# A minibinder for a tyrosine-bearing site on isochorismatase

A tyrosine on a loop of isochorismatase from Pseudomonadota offers a binder both an aromatic ring to lie against and a hydroxyl for hydrogen bonding. Here a helical, 65-residue minibinder is mutated against the surrounding site. All structures and outcomes are computed predictions, and none comes from an assay.

Target sequence: MLLDAQRSVLIVIDLQEKLVPAIDKGDDVVANAGKLLEGAGRLGVPVIVSEQYPKGLGLTVDDIASKLPNESKTIAKLTFSAARSEDFRRDLSALRGRGRDQMVICGTETHVCVLQTVADLLAEDLPVYLVTDASGSRAEPNRRAGVERMAGLGAQCVTSEMVLFEWLEAAGSDDFKELSKLIK

Starting binder: GPMTPDEKVLERRAYELYREVQRRGRNGTPEEQAAAEESNAVMYAYDVTGDARDAIANLRELLRR

Computed backbone of the complex, before any changes:
Amino acid sequence: MLLDAQRSVLIVIDLQEKLVPAIDKGDDVVANAGKLLEGAGRLGVPVIVSEQYPKGLGLTVDDIASKLPNESKTIAKLTFSAARSEDFRRDLSALRGRGRDQMVICGTETHVCVLQTVADLLAEDLPVYLVTDASGSRAEPNRRAGVERMAGLGAQCVTSEMVLFEWLEAAGSDDFKELSKLIK
Amino acid sequence: GPMTPDEKVLERRAYELYREVQRRGRNGTPEEQAAAEESNAVMYAYDVTGDARDAIANLRELLRR
Repeated sequence: MLLDAQRSVLIVIDLQEKLVPAIDKGDDVVANAGKLLEGAGRLGVPVIVSEQYPKGLGLTVDDIASKLPNESKTIAKLTFSAARSEDFRRDLSALRGRGRDQMVICGTETHVCVLQTVADLLAEDLPVYLVTDASGSRAEPNRRAGVERMAGLGAQCVTSEMVLFEWLEAAGSDDFKELSKLIK
Repeated sequence: GPMTPDEKVLERRAYELYREVQRRGRNGTPEEQAAAEESNAVMYAYDVTGDARDAIANLRELLRR
């Protein structure tokens, strides 16, 4: 099914100050996640952010934090899967109660926290869309294997451009004009 | 790159502290069990950052709880 901005939740996993520098092509991952956040802000898509042990790995990087829509929820976790955090489950449950049933996922590490979160959400029969160019690992073979495994579990692999175009649906709007600048 | 002798000493110290937090958590109080859970996250952060001094500081704090 195509993404619908009125049904989507953007989930940003662990794009943190001390993790991102270790990520292969981490600047590209952050830039693409930033485009998703700009789209979410303009189109009213709610955002949940996770942070793995921020005392040790730092807070969400400024390039991401500065783009969060006002109603965004940030949770801290000690588990790899964000879906096992009580705060995450509470915030997600509230959004699902408002008809938000499309899980759009980006972040790090693809083969650890992203993979385990995606697997848990798929086990709950939620549609999951993994944004592959906004997801990263410290080593490319792990990222590639993580993407392949999530696809095999039933995640829909998409790019950040695919997400933005699906949310927009058509050319010609003011939103299309502004967001298409990010895609170029 | 290979660790320096000083880095190896710090890593050994971090693992000694980690093992002690874990030991206290086995059949420990709820606070000791929570500290053991947090100590796993300390060691994951160390795996990512290579910052043994930060790991040692955090583990010492968990032992003071």

That tyrosine is the target's Y53. Near it are Q52 on a strand, the helical K55, G56 and L57, and the loop residues K18, L19, L78, F80, E109 and R138. The binder meets this surface mainly through its second helix, from E37 to T49, with some contact from its third. Each design is built on and compared with the best so far, called the parent. Mutations are always in the binder.

## A45→K

A45, on the binder's second helix, rests against the target's G56 and L57. With lysine here, the predicted effect is strongly negative. The variant has no reliable bound pose, probably because a long, charged side chain cannot fit where a methyl group meets the target. The starting design remains the parent.

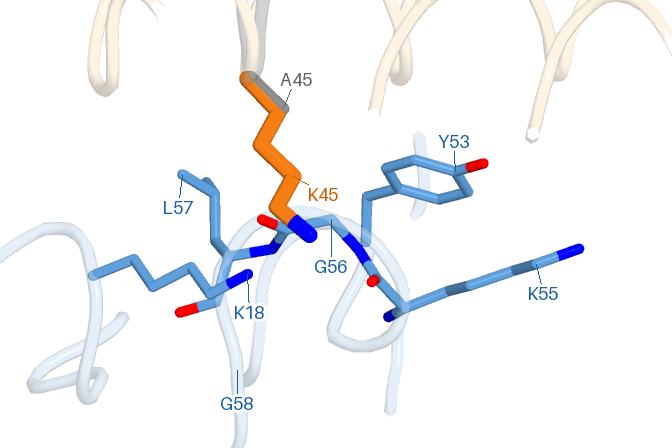
A45→K laid onto the parent's pose near the target's Y53, K55, G56 and L57, with the old side chain gray, the new one orange and target residues blue. Dashes in these pictures mark polar contacts in a single prediction; the description keeps to bonds found in a majority of the models.

## R65→Q

The binder's terminal R65 lies close to the like charge of the target's K55. The predicted effect of glutamine is neutral, and it is not kept. Q65 makes no stable contact with the target. Any repulsion it relieves is presumably weak, since a chain end can move aside.

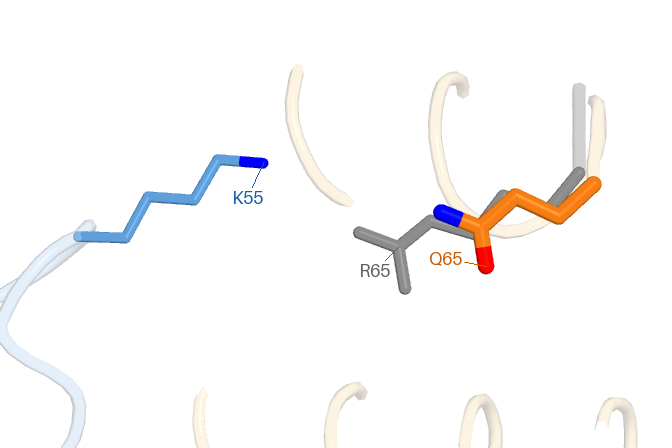
R65→Q beside the target's K55.

## D54→L

On the binder's third helix, D54 only grazes the target's K55 and G56. Leucine has a positive predicted effect, and this design becomes the parent. L54 settles against G56. Glycine leaves its backbone accessible, and a nonpolar side chain may cover it more readily than a carboxylate that must shed water to do so.

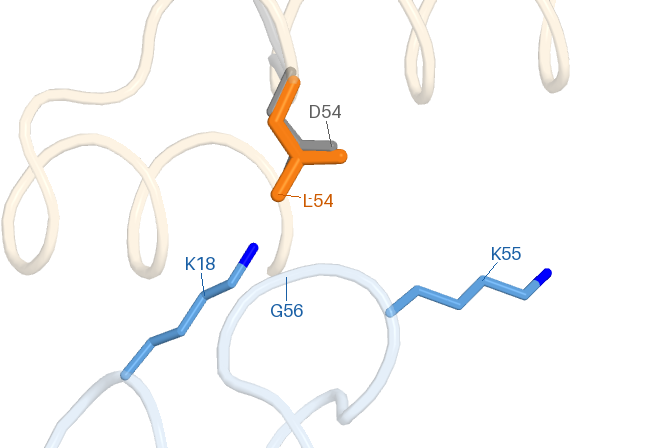
D54→L with the target's K18, K55 and G56.

## E7→D

E7 lies on the binder's first helix and has no lasting contact with the target. Shortening it is neutral in the prediction, so the parent stays. D7 is equally detached. Elsewhere, the binder's Y44 loses its contact with the target's L57 and its hydrogen bond to E109, with no evident penalty.

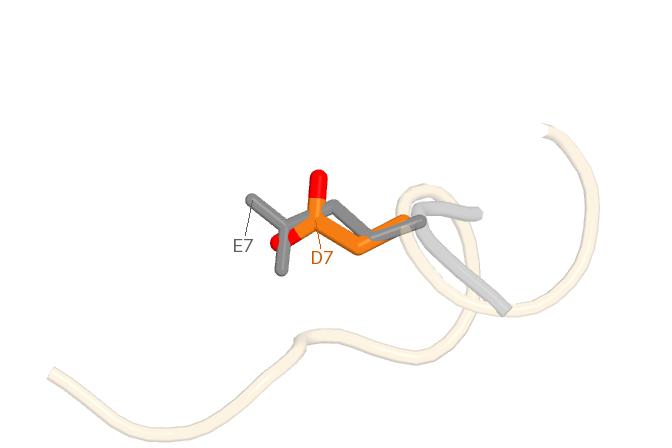
E7→D, with no target residue close enough to be drawn.

## E37→R/A41→L

On the binder's second helix, E37 leans on the target's L78 and A41 on Y53. Together these mutations have a negative predicted effect and are dropped. R37 leaves the interface, while L41 reaches the target's Q52, Y53, L78 and F80, and the binder's Y44 loses Q52. Leucine may crowd its neighbour, though this design alone cannot separate the two mutations.

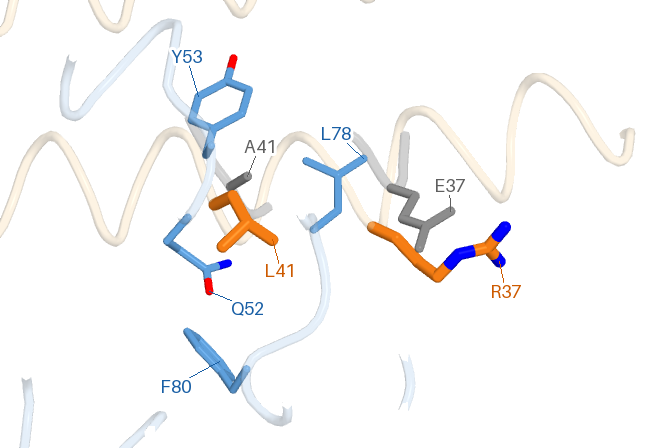
E37→R/A41→L among the target's Q52, Y53, L78 and F80.

## E31→I/N58→L

The binder's E31, on the second helix, makes no stable target contact, and N58, on the third, brushes the target's Y53, K55 and G56 in this parent. The predicted effect is positive, and both mutations join L54 in the new parent. I31 stays clear of the target, whereas L58 lies against Y53 and K55. Leucine suits an aromatic ring and the hydrocarbon stem of lysine, making it the likelier contributor, although neither mutation is tested alone.

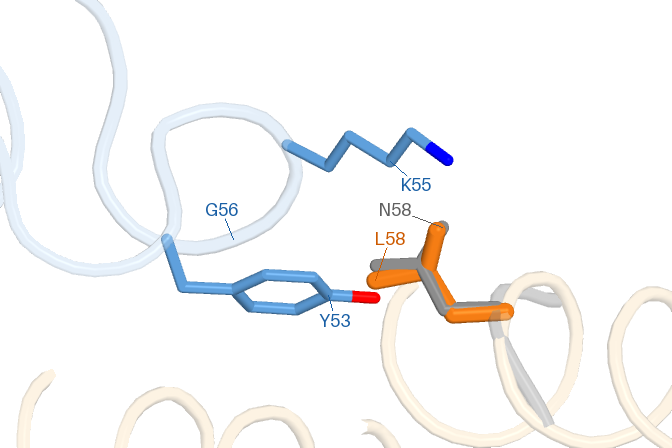
N58→L beside the target's Y53, K55 and G56.

## A45→F

Phenylalanine replaces the binder alanine that sits against the target's G56 and L57. The predicted effect is negative, and alanine is retained. F45 touches the same residues, but the binder's T49 loses the target's K18. Taken with the lysine result, this suggests a tight space where even nonpolar bulk displaces neighbouring contacts.

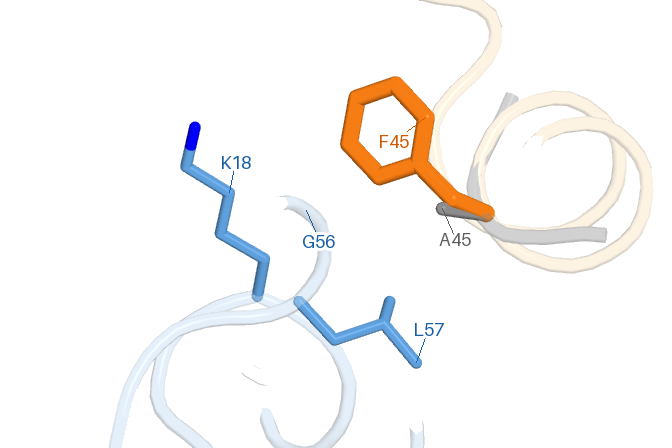
A45→F near the target's K18, G56 and L57.

## E38→R

In the parent, the binder's E38 lies against the target's Y53, hydrogen-bonds to it and forms a salt bridge with K55. Reversing its charge has a strongly negative predicted effect, and the design is discarded. R38 gives up these interactions and touches the target's L78 instead, while the binder's R65 is no longer near K55. The likely cost is the loss of both polar partners, compounded by a positive charge near the lysine.

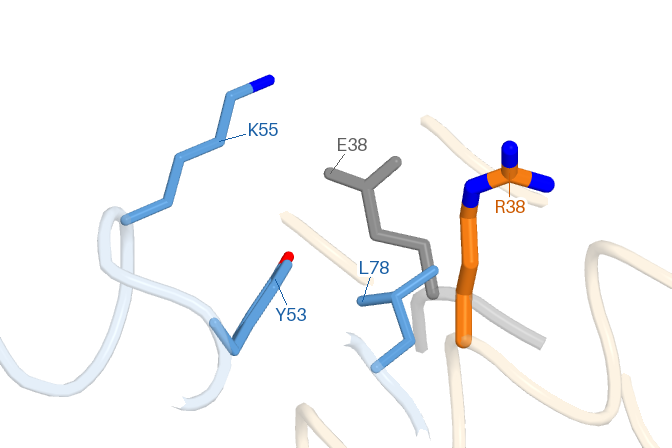
E38→R with the target's Y53, K55 and L78.

## L58→M

The binder's L58 covers the target's Y53 and K55. For methionine the predicted effect is negative, so leucine stays. M58 touches the same residues, and the contacts therefore do not explain the difference. Its more flexible chain may be costlier to hold in place.

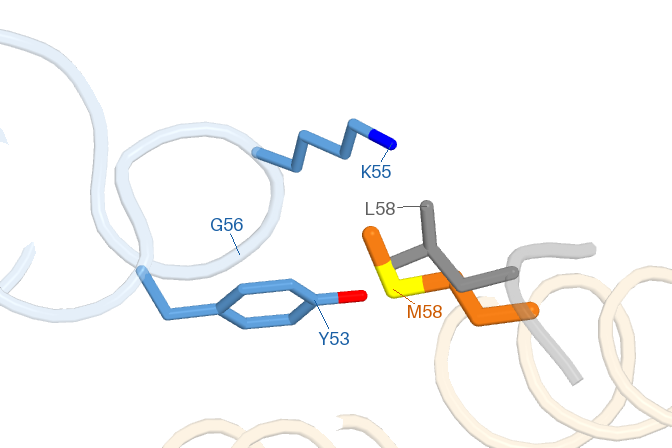
L58→M near the target's Y53, K55 and G56.

## E37→R

The binder's E37, which rests on the target's L78, now changes to arginine alone. The predicted effect is neutral and the parent is unchanged. R37 only skims L78, so that contact seems dispensable. This points to A41→L as the likelier liability in the earlier pair, although that design had a different parent.

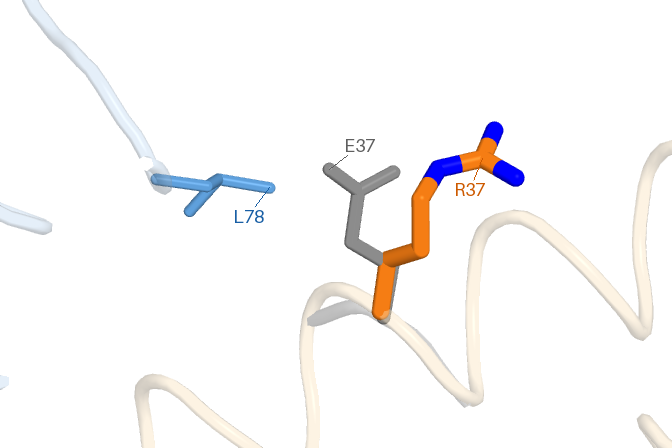
E37→R beside the target's L78.

## V48→A

Late in the binder's second helix, V48 nestles against the target's L19 and L57. Trimming it to alanine gives a negative predicted effect, and valine is kept. A48 makes only glancing contact with the target's L19, A22, L57 and R138. A methyl group is probably too small to fill this hydrophobic patch.

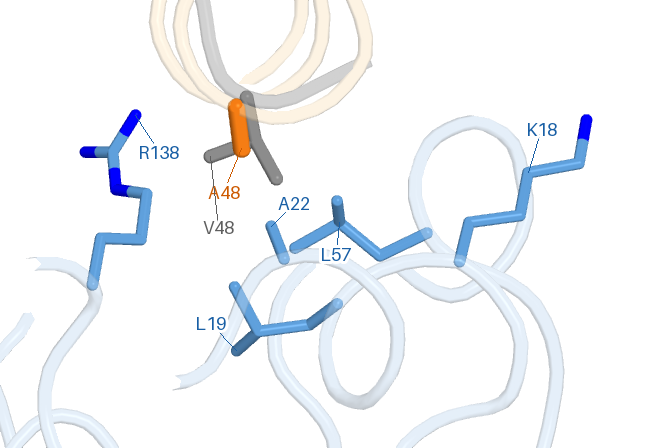
V48→A with the target's K18, L19, A22, L57 and R138.

## E37→F/V48→P

These mutations alter both ends of the binder's contact surface, where E37 meets the target's L78 and V48 meets L19 and L57. The predicted effect is strongly negative, and neither is retained. No dependable complex emerges. Proline is the natural suspect because it lacks the backbone NH that a helix needs, but phenylalanine may also contribute.

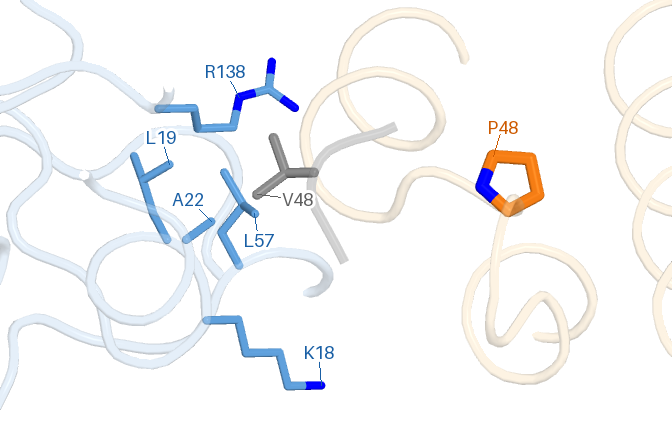
V48→P laid onto the parent's pose near the target's L19, A22, L57 and R138.

## L58→V

Valine shortens the binder side chain lying across the target's Y53 and K55. Its predicted effect is negative, leaving the parent in place. V58 hardly reaches either residue. Together with the methionine result, this suggests that the position needs leucine's reach and shape as well as its nonpolar character.

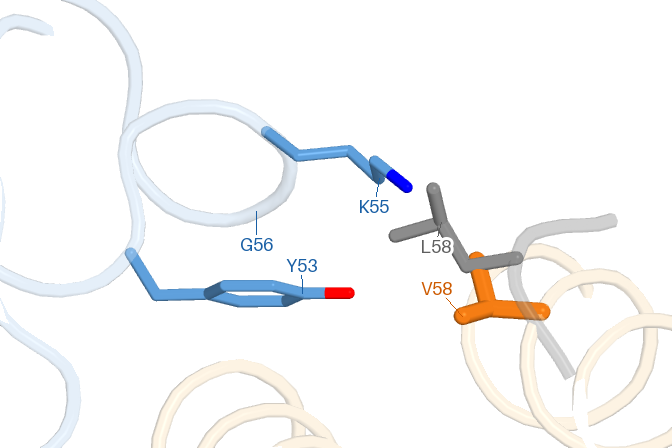
L58→V near the target's Y53, K55 and G56.

## E38→Q

Glutamine keeps the size of the binder's E38, partner to the target's Y53 and K55, but removes its charge. The predicted effect is negative, and glutamate stays. Like arginine, Q38 touches L78 instead, and the binder's L58 also loses Y53. The carboxylate itself appears to matter, which would explain why removing the charge costs something and reversing it costs more.

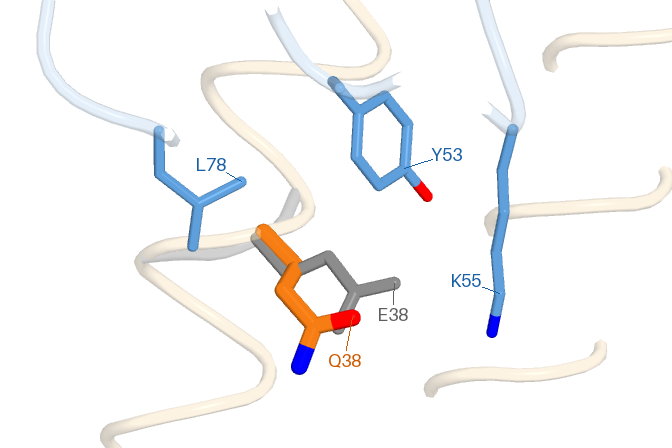
E38→Q with the target's Y53, K55 and L78.

## A41→G/Y44→H

The binder's A41 touches the target's Y53, while Y44, a helical turn away, contacts Q52, L57 and F80 and hydrogen-bonds to E109. The combined predicted effect is neutral, and the pair is not adopted. G41 grazes Y53 and L78, and H44 keeps only F80. The contacts do not explain this tolerance. An aromatic ring beside F80 may suffice, or the mutations may offset each other.

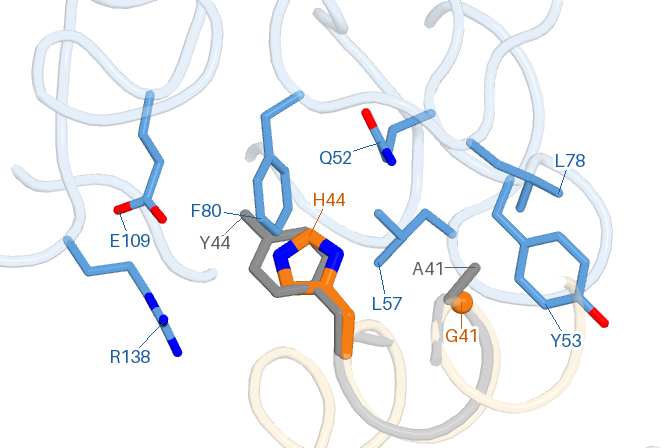
A41→G/Y44→H among the target's Q52, Y53, L57, L78, F80 and E109.

## A45→G/L58→V

Both binder side chains shrink: A45, against the target's G56 and L57, and L58, against Y53 and K55. Here the predicted effect is strongly negative, and the parent stands. The variant yields no trustworthy pose. Valine alone was less damaging, so glycine probably adds to the loss by removing the methyl contact and loosening the helix.

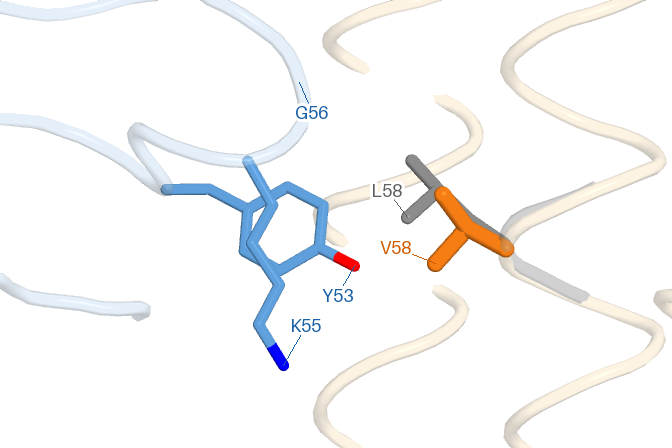
L58→V laid onto the parent's pose beside the target's Y53, K55 and G56.

## Y44→M/V48→W

The binder's Y44 spans the target's Q52, L57, F80 and E109, and V48 meets L19 and L57. This pair has a strongly negative predicted effect and is set aside. M44 retains only L57. W48 hydrogen-bonds to the target's K18 backbone and spreads over L19, A22, L57, E109 and R138, while the binder's D47 loses its salt bridge and backbone hydrogen bond with R138. Tryptophan may displace that polar anchor, though losing the ring at 44 could also matter.

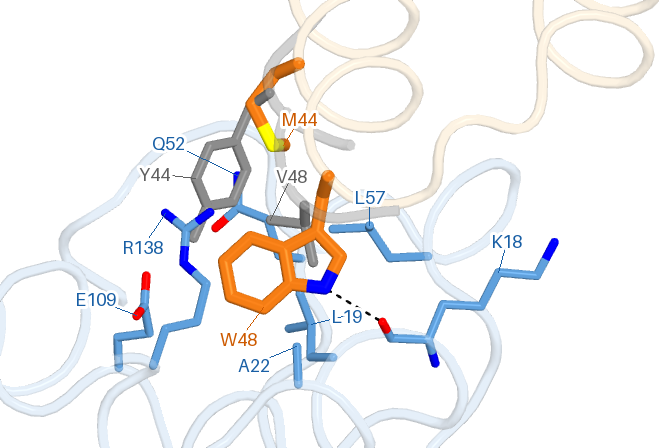
Y44→M/V48→W near the target's K18, L19, A22, L57, E109 and R138.

## V48→I/L58→D

The binder's V48 sits against the target's L19 and L57, and L58 against Y53 and K55. The predicted effect of changing both is strongly negative, and neither mutation is carried forward. I48 keeps valine's partners and adds R138. D58 still touches Y53 and K55, now with a hydrogen bond and a salt bridge respectively.

Meanwhile, the binder's E38 loses Y53, E38 and A41 take over L78 from E37, and A45 gains Y53. Aspartate may compete with E38 and shift the helix, but isoleucine's share cannot be separated.

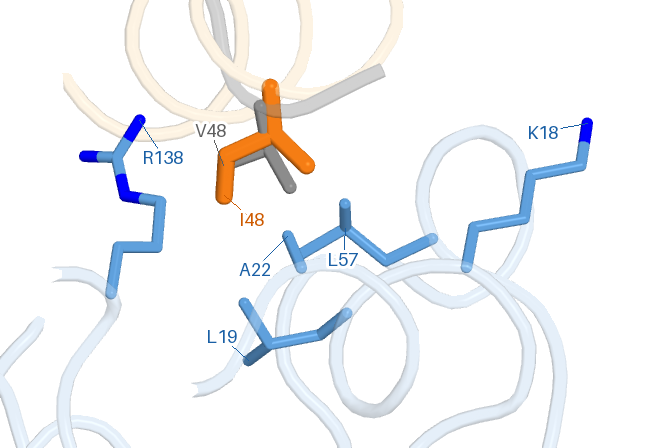
V48→I with the target's K18, L19, A22, L57 and R138.

## What the target wants from a binder

The best design carries E31→I/D54→L/N58→L, and its predicted effect relative to the start is strongly positive.

Final binder: GPMTPDEKVLERRAYELYREVQRRGRNGTPIEQAAAEESNAVMYAYDVTGDARLAIALLRELLRR

Its interface is modelled with confidence. Of the new residues, only L58 contacts the target steadily, as the earlier contact between L54 and the target's G56 is not evident in this model.

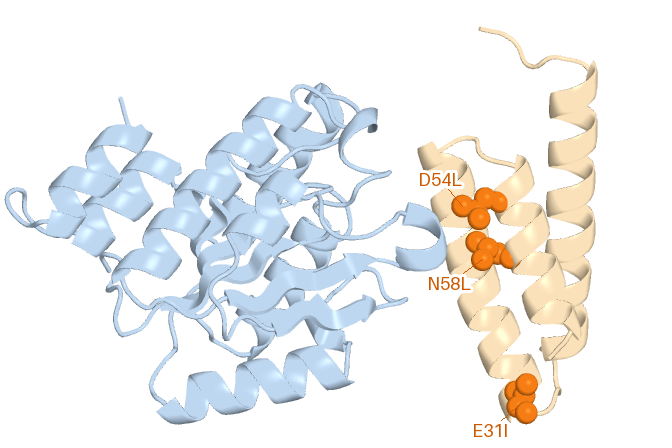
The final complex, with the target pale blue, the binder pale orange and side chains that differ from the start as orange spheres.

The predictions favor a binder that surrounds the target's Y53 and K55 with glutamate at 38 for polar pairing and leucine at 58 for nonpolar cover. They favor alanine at 45, against the target's G56 and L57, and valine at 48, against L19 and L57. Leucine is preferred to aspartate at 54, and a small residue seems safest at 41.

The binder's D47 pairs with the target's R138, V42 touches Y53 and T49 touches K18, although none is varied directly. Positions 7, 37 and 65 tolerate the single mutations tried, and 44 accepts histidine alongside glycine at 41.

The predictions argue against removing the negative charge at 38, adding bulk at 45, shrinking 48 or replacing leucine at 58. Less certainly, since they appear only in pairs, they disfavor glycine at 45 and proline or tryptophan at 48. Additional contacts tend not to help when they displace existing ones.